# Mutational analysis of a nanobody against a cytoplasmic protein

The target was a cytoplasmic protein, or one domain of it.

Target sequence: MTRKIAVFAFNGEEMCFIHALMNTLDLKEKGYDVKLIIEGSATRLVKEAEDVKRPFTNLYTKAKDAGLIDCVCMACAAKMESLESAKQQLLPLCDEMFGHPSMSRYMDEGYEIVVF

Starting nanobody (VHH), numbered sequentially rather than by an antibody scheme: QVQLQESGGGLVQAGGSLRLSCAASGTDSINPDGGWYRQAPGKERELVASIDSDGTTSYADSVKGRFTISRDNAKNTVYLQMNSLKPEDTAVYYCAVLLRPRGGGRRTKIYWGQGTQVTVSS

All structures and changes in binding were computed from predicted interfaces, and none was measured.

## 1. R107I + T108Q

The model suggested that R107I + T108Q hindered recognition of the target relative to the parent, the best design so far and here the starting sequence. In the binder's CDR3, R107 had rested against target C94, E96 and R105 and formed a salt bridge with target E109. Isoleucine kept only the contact with R105. Binder Q108 retained a hydrogen bond to the backbone of target L93 but lacked the main-chain pairing that T108 had made there.

Elsewhere, binder R45 lost its hydrogen bond to the backbone of target D65, and binder S50 lost its packing against target Q88 and L90. These losses plausibly outweighed any relief from removing a positive charge beside target R105. Neither mutation was kept.

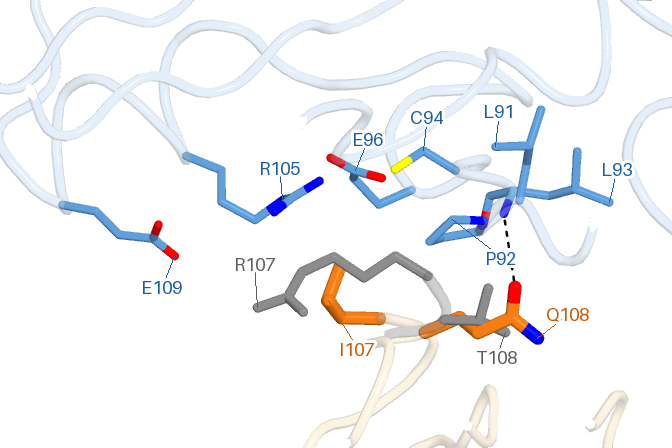
R107I + T108Q near target L93, C94, E96, R105 and E109, with old side chains in gray, new ones in orange and target residues in blue. Throughout, dashed lines are the polar contacts of just the one model drawn; the text goes by what most predictions agree on, which may be fewer bonds.

## 2. D52N + R107K

Within the binder, D52N + R107K sharply decreased predicted affinity. In the parent, CDR2 residue D52 lay against target K87 and near the like charge of target E84. Asparagine removed the charge at 52, while lysine preserved the charge at 107 with a shorter reach and fewer hydrogen-bond donors. The variant could not be placed reliably on the target, so its contacts were unknown, and the loss could not be assigned to either mutation. The parent was retained.

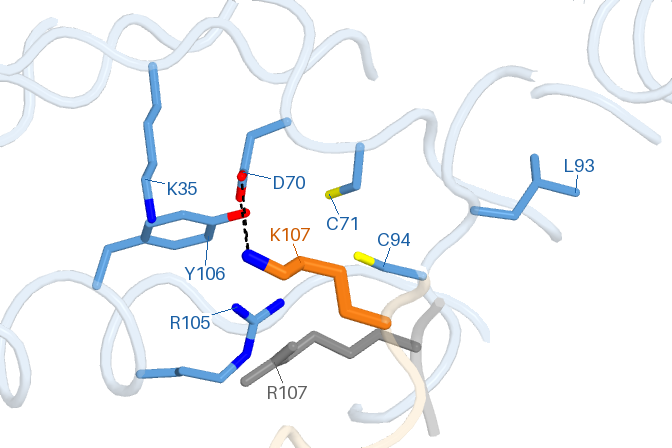
R107K with target K35, D70, C94 and R105.

## 3. T57S + I110V

The T57S + I110V variant was predicted to bind far less strongly than the parent and was dropped. Binder T57 in CDR2 had only grazed target Q88, and binder I110 in CDR3 had only grazed target L90 and P92. Each mutation removed a single carbon, yet the model found no dependable binding mode. Such marginal contacts did not explain so large an effect.

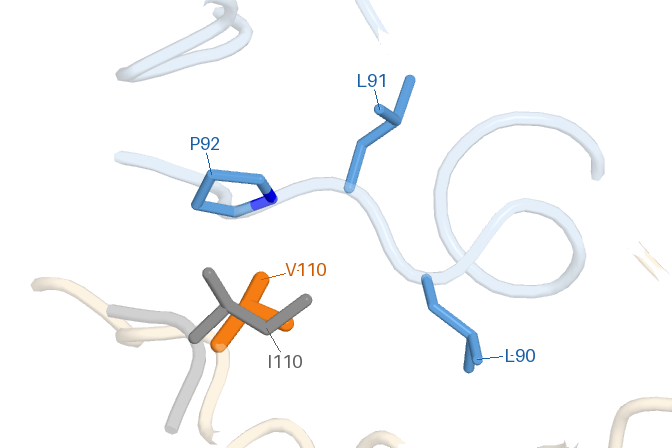
I110V beside target L90, L91 and P92.

## 4. S58D + R107I

S58D + R107I likely disfavored complex formation, and by a wide computed margin. Binder S58 in CDR2 had sat against target Q88. Aspartate added a negative charge there, while isoleucine removed the binder's partner for target E109. Either could have contributed, but the modelled complex was too uncertain to show how. The parent stayed unchanged.

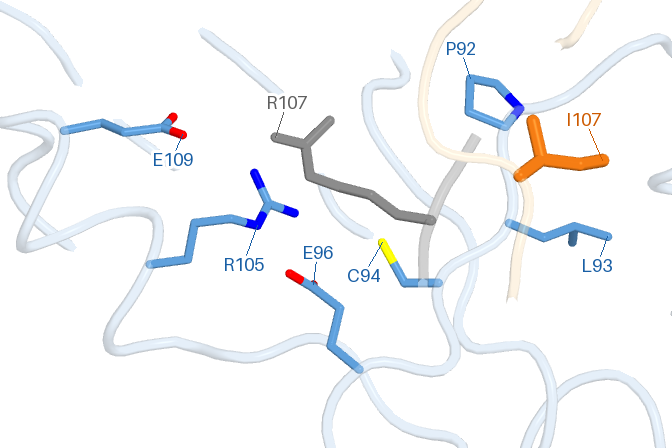
R107I, with the variant laid onto the parent's pose, near target C94, E96, R105 and E109.

## 5. D33N

With D33N, the binder was expected to bind the target far less avidly, and the mutation was not kept. D33, in the binder's CDR1, had made only glancing contact with target K87 and L90, and no credible pose emerged for the variant. Asparagine is nearly the same size as aspartate but neutral, so a lost attraction to target K87 was one possible cause, although this parent showed no salt bridge there.

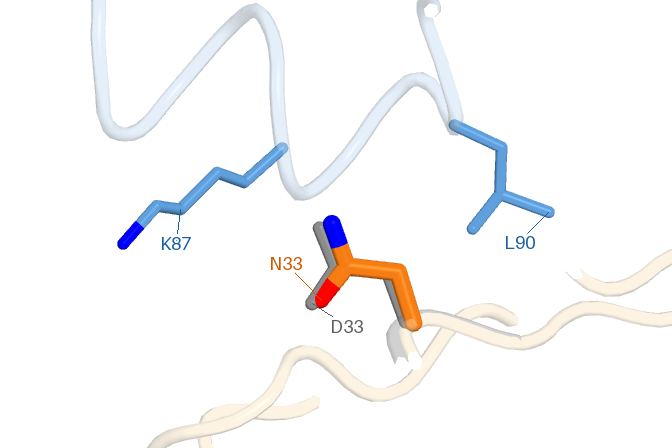
D33N, superimposed on the parent's pose, with target K87 and L90.

## 6. D33H + S53E

With D33H + S53E, computed binding came out far weaker than for the parent, which was retained. Binder D33 and the CDR2 residue S53 had both lain at the fringe of target K87. The pair removed one carboxylate near this lysine and introduced another on a longer side chain. If the charge at 33 mattered, glutamate at 53 apparently did not replace it, but there was no reliable structure in which to check this.

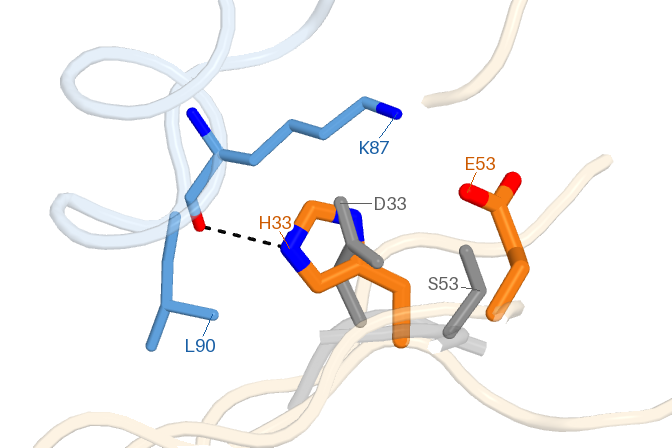
D33H + S53E near target K87 and L90.

## 7. S50T + D52A

The model suggested that S50T + D52A severely hindered recognition. In the binder's CDR2, S50 had hydrogen-bonded to the backbone of target Q88 and fitted against target Q88 and L90. Threonine kept the hydroxyl but added a methyl group that may have crowded this site, while alanine at 52 offered less surface to target K87. The variant's placement was unresolved, leaving both explanations tentative, and the pair was discarded.

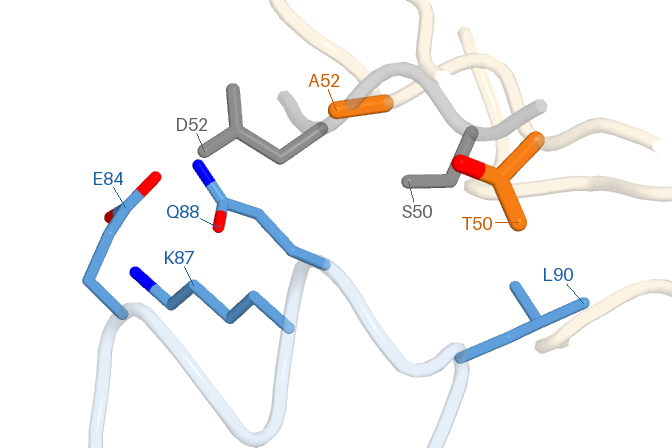
S50T + D52A with target E84, K87, Q88 and L90.

## 8. K109H

Within the binder, K109H greatly decreased predicted affinity and was not carried forward. The mutation exchanged a flexible, positive CDR3 side chain for a mostly neutral ring. K109 had made no persistent contact with the target, and the variant had no well-defined pose, so the contacts offered no explanation.

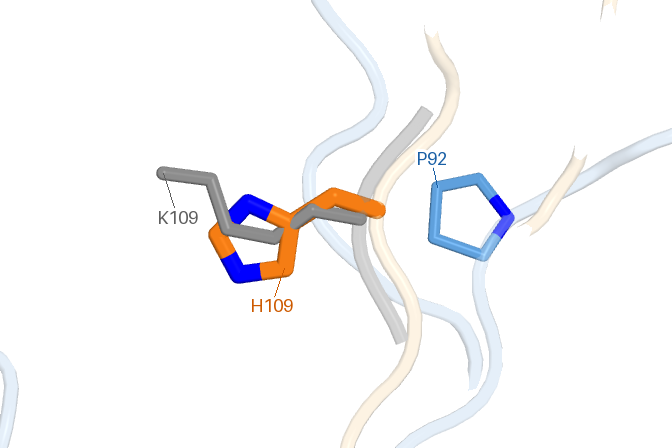
K109H near target P92.

## 9. R106S

The R106S variant bound far less strongly than the parent in the model. Binder R106 in CDR3 had engaged target D95 through a main-chain hydrogen bond, side-chain packing and a salt bridge. Serine could in principle keep the main-chain bond, but not the charge pairing or the long contact surface. This parent may have depended on those interactions, since the variant could not be positioned with confidence. R106 was retained.

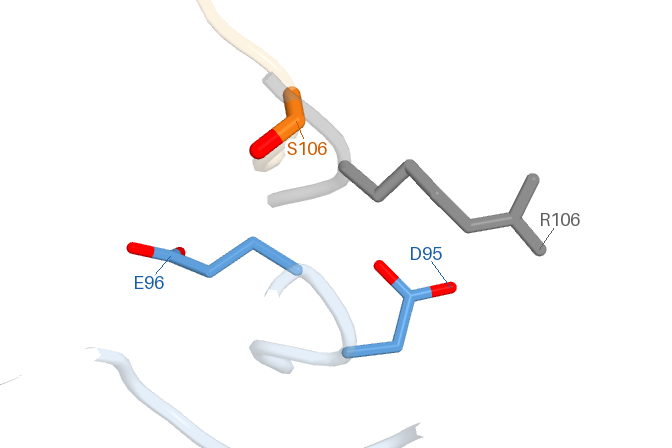
R106S beside target D95 and E96.

## 10. S58R + R106Y

By the model's estimate, S58R + R106Y strongly disfavored complex formation. Arginine put a long, charged side chain where binder S58 had met target Q88, and tyrosine removed the positive charge facing target D95. No trustworthy complex was obtained. The outcome was consistent with step 9, although the change at 58 could also have been responsible, and neither mutation was kept.

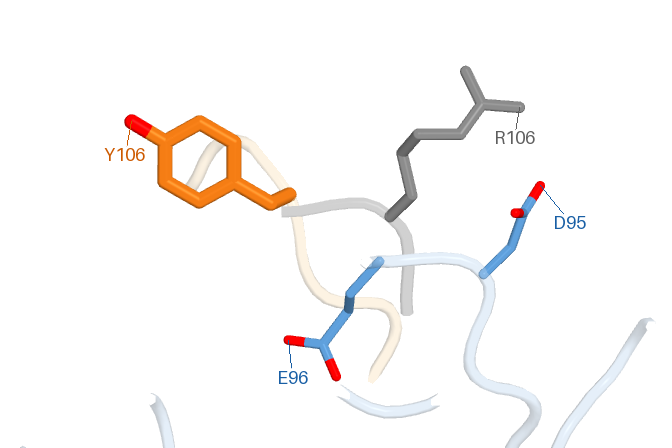
R106Y, overlaid on the parent's pose, with target D95 and E96.

## 11. L98V + T108Q

With L98V + T108Q, the binder was predicted to bind the target more avidly. In the binder's CDR3, L98 had contacted the nonpolar target stretch L90, L91 and P92, and the smaller valine kept L90 and P92. Binder Q108 gave up the main-chain pairing of T108 with target L93, but still hydrogen-bonded to that residue's backbone and gained packing against target P92.

New polar contacts appeared elsewhere. Binder S53 hydrogen-bonded to target K87, and binder R100 and R107 formed salt bridges with target D95 and D70, respectively. Binder E44 no longer lay near the like charge of target D65, while binder R107 lost contact with target C94.

A smaller residue at 98 may have let the interface settle differently. However, L98V was not tested alone and T108Q had been part of an unfavorable pair in step 1, so neither could be credited separately. The variant became the parent.

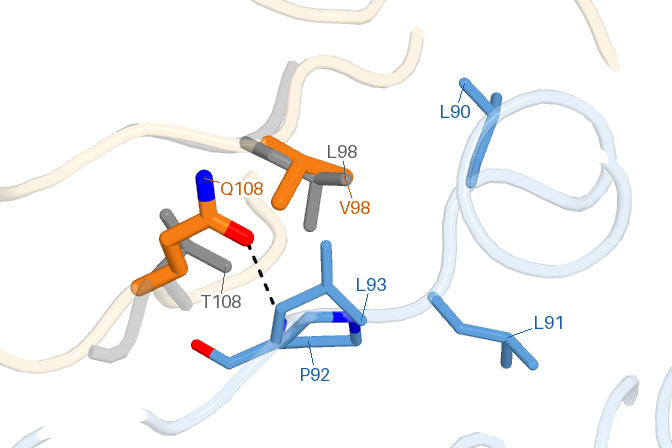
L98V + T108Q along target L90, L91, P92 and L93.

## 12. S58N + R107I

With S58N + R107I, modelled binding came out weaker than for the new parent. Binder position 58 only brushed target Q88, whether serine or asparagine. Binder R107 had formed a salt bridge with target D70 and a hydrogen bond to its backbone, despite lying near the positive target residues K35 and R105. Isoleucine lay against target E96 and R105 but could make neither polar interaction.

The contact of binder L47 with target Q89 and the bond from binder S53 to target K87 also disappeared, and binder E44 again approached target D65. Loss of the D70 interactions was a plausible contributor, though this step did not isolate it. The pair was rejected.

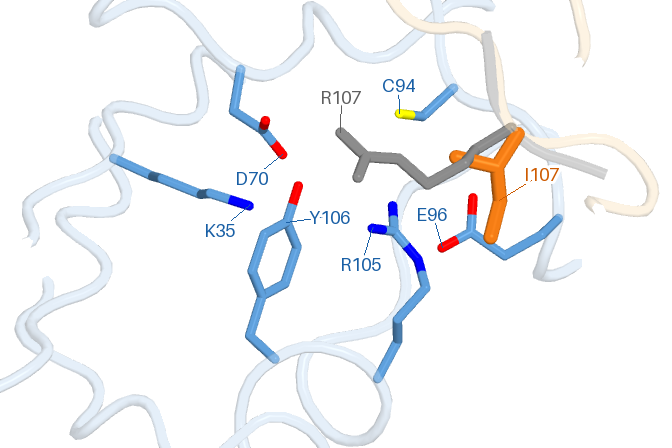
R107I among target K35, D70, E96 and R105.

## 13. D33N + K109H

The model suggested that D33N + K109H hindered recognition, and the parent was kept. Binder N33 rested against target K87 as D33 had, and binder position 109 remained marginal to target P92. Binder S53 lost its hydrogen bond to target K87, binder E44 moved near target D65, and binder R107 regained contact with target C94.

Neutralizing position 33 may have loosened the hold on K87. Each mutation alone had caused a larger predicted loss in the starting design, which suggested that the present parent tolerated them better.

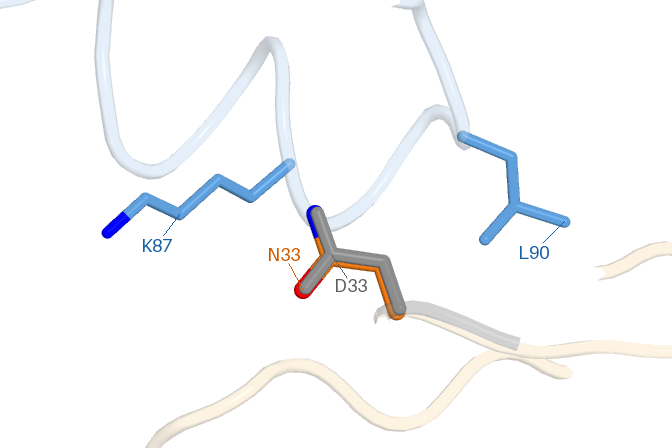
D33N beside target K87 and L90.

## 14. S50W

Within the binder, S50W decreased predicted affinity by a large margin and was discarded. In the parent, S50 hydrogen-bonded to the backbone of target Q88 and sat closely against target Q88 and L90. Tryptophan replaced its hydroxyl with a bulky ring system, and the model could not settle on a bound arrangement. Together with step 7, this suggested that the site had little room for anything larger than serine.

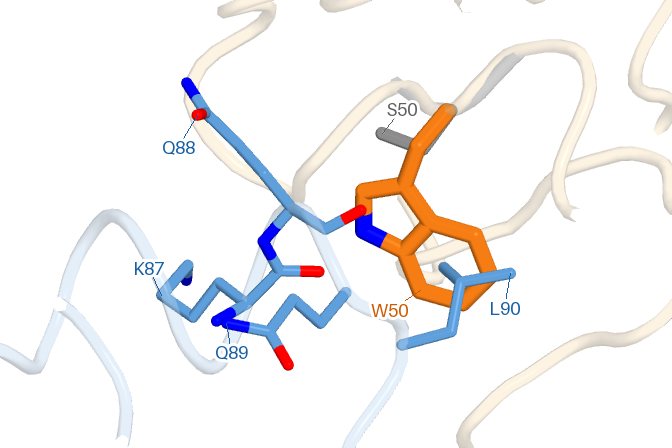
S50W, laid onto the parent's pose, with target K87, Q88, Q89 and L90.

## 15. D33Q + R106H

The D33Q + R106H variant was computed to bind far less strongly than the parent. Binder D33 had pressed against target K87, whereas glutamine only skimmed target K87, L90 and L91. Binder R106, which in this parent lay against target E96, gave way to a histidine with no lasting target contact.

Binder D52 and S53 also lost their contacts with target K87, and a new hydrogen bond from binder Y37 to the backbone of target Q89 did not compensate. The variant seemed to have loosened at both K87 and the acidic D95–E96 segment of the target, and it was not kept.

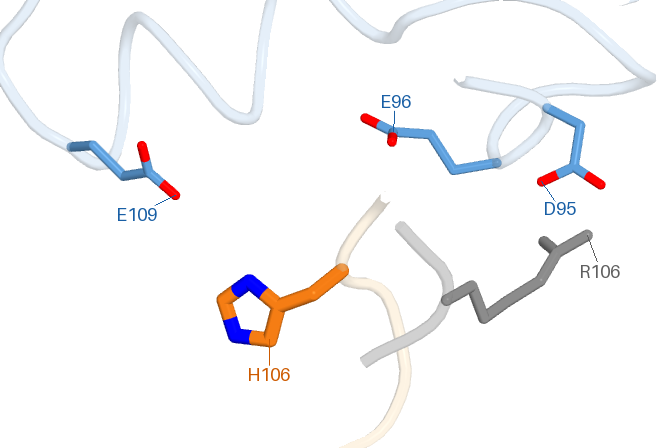
R106H near target D95, E96 and E109.

## 16. R107I

R107I likely disfavored complex formation, according to the model. Isoleucine preserved the contact with target R105 and removed the charge repulsion from target K35 and R105, but it forfeited the salt bridge and backbone hydrogen bond with target D70. Binder V98 gained contact with target L91.

This step isolated the mutation shared by steps 1, 4 and 12. It implied that arginine's polar interactions were worth more than the cost of its positive neighbors, and R107 was retained.

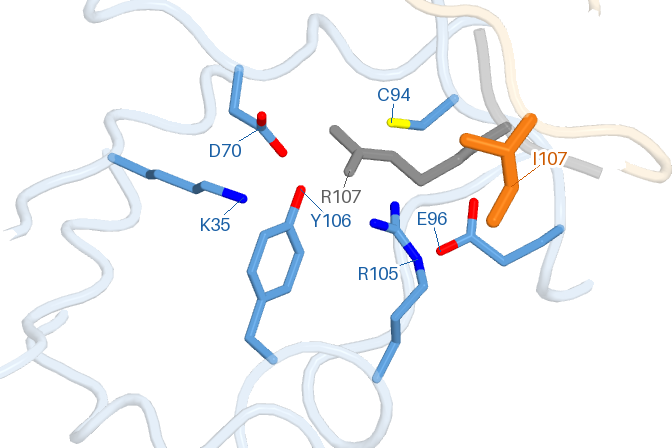
R107I with target K35, D70, C94, E96 and R105.

## 17. D52T

With D52T, the binder was expected to bind the target more avidly. Binder D52 had contacted target K87, and threonine kept that contact while adding one with target Q88. Its branched, neutral side chain may have fitted this helical surface better.

Relief of repulsion from target E84 was a less certain explanation, because that proximity had been seen in the starting design but not in this parent. Neutral asparagine and alanine had also fared poorly at 52, although with second mutations and on the starting design. D52T was carried forward.

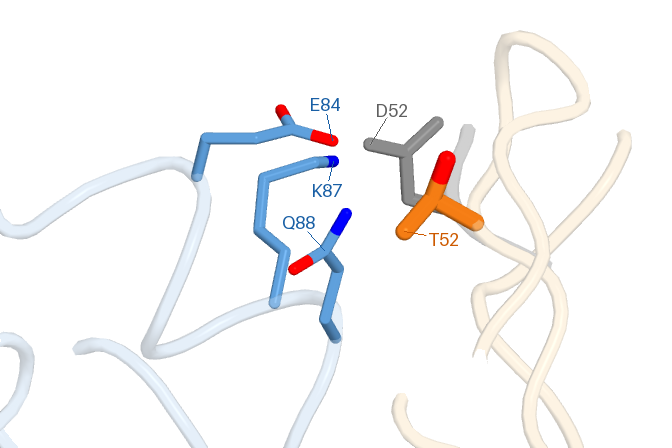
D52T beside target E84, K87 and Q88.

## 18. R106S

With R106S, predicted binding came out about equal to that of the parent. Here binder R106 again engaged target D95 through backbone hydrogen bonds, packing and a salt bridge, whereas serine made only faint contact with target D95 and E96. The parent's salt bridge between binder D33 and target K87 was also lost.

The contacts did not explain why these losses cost so little. The same mutation had been severely unfavorable in step 9, so the intervening mutations may have reduced the dependence on R106. The parent was retained.

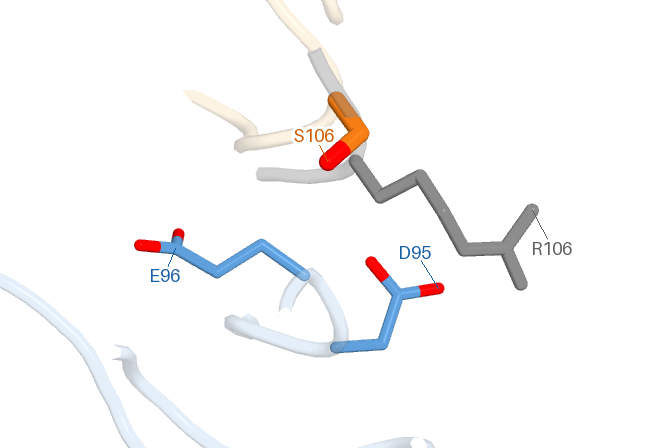
R106S with target D95 and E96.

## Final design and predicted preferences of the target

The best design was the step 17 variant, which carried D52T + L98V + T108Q. It was predicted to bind far more strongly than the starting design, and its interface was modelled with confidence.

Final sequence: QVQLQESGGGLVQAGGSLRLSCAASGTDSINPDGGWYRQAPGKERELVASITSDGTTSYADSVKGRFTISRDNAKNTVYLQMNSLKPEDTAVYYCAVVLRPRGGGRRQKIYWGQGTQVTVSS

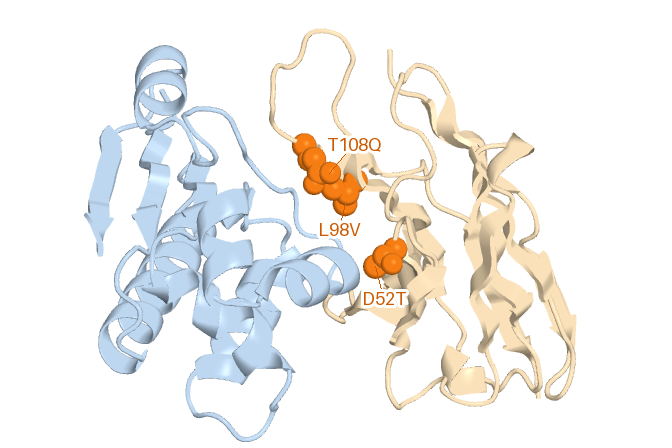
The whole final complex, with the target in pale blue, the binder in pale orange and the side chains of D52T + L98V + T108Q as orange spheres.

Around the helical target residues K87 and Q88, the predictions favored compact polar side chains. Binder D33 formed a salt bridge with K87, S53 hydrogen-bonded to it, and T52 contacted both residues. Binder S50 bonded to the Q88 backbone, and binder T56 also lay against Q88.

Along target Q89 to L93, they favored aliphatic packing combined with hydrogen bonds to the backbone. Binder L47, V98 and I110 between them covered target Q89, L90 and P92, while binder Q108 lay against P92 and, in the final model, paired with the L93 main chain. V98 and Q108 were supported only as a pair.

At the target's acidic residues, they favored long, positive side chains. Binder R107 reached target D70 or, in the final model, E109. Binder R106 paired with target D95, although serine served about as well in the final design.

The predictions argued against neutralizing binder position 33, adding bulk at 50, or replacing the arginine at 107 with isoleucine. They also disfavored K109H and T57S + I110V in the starting design, so having few contacts did not make a position safe to mutate.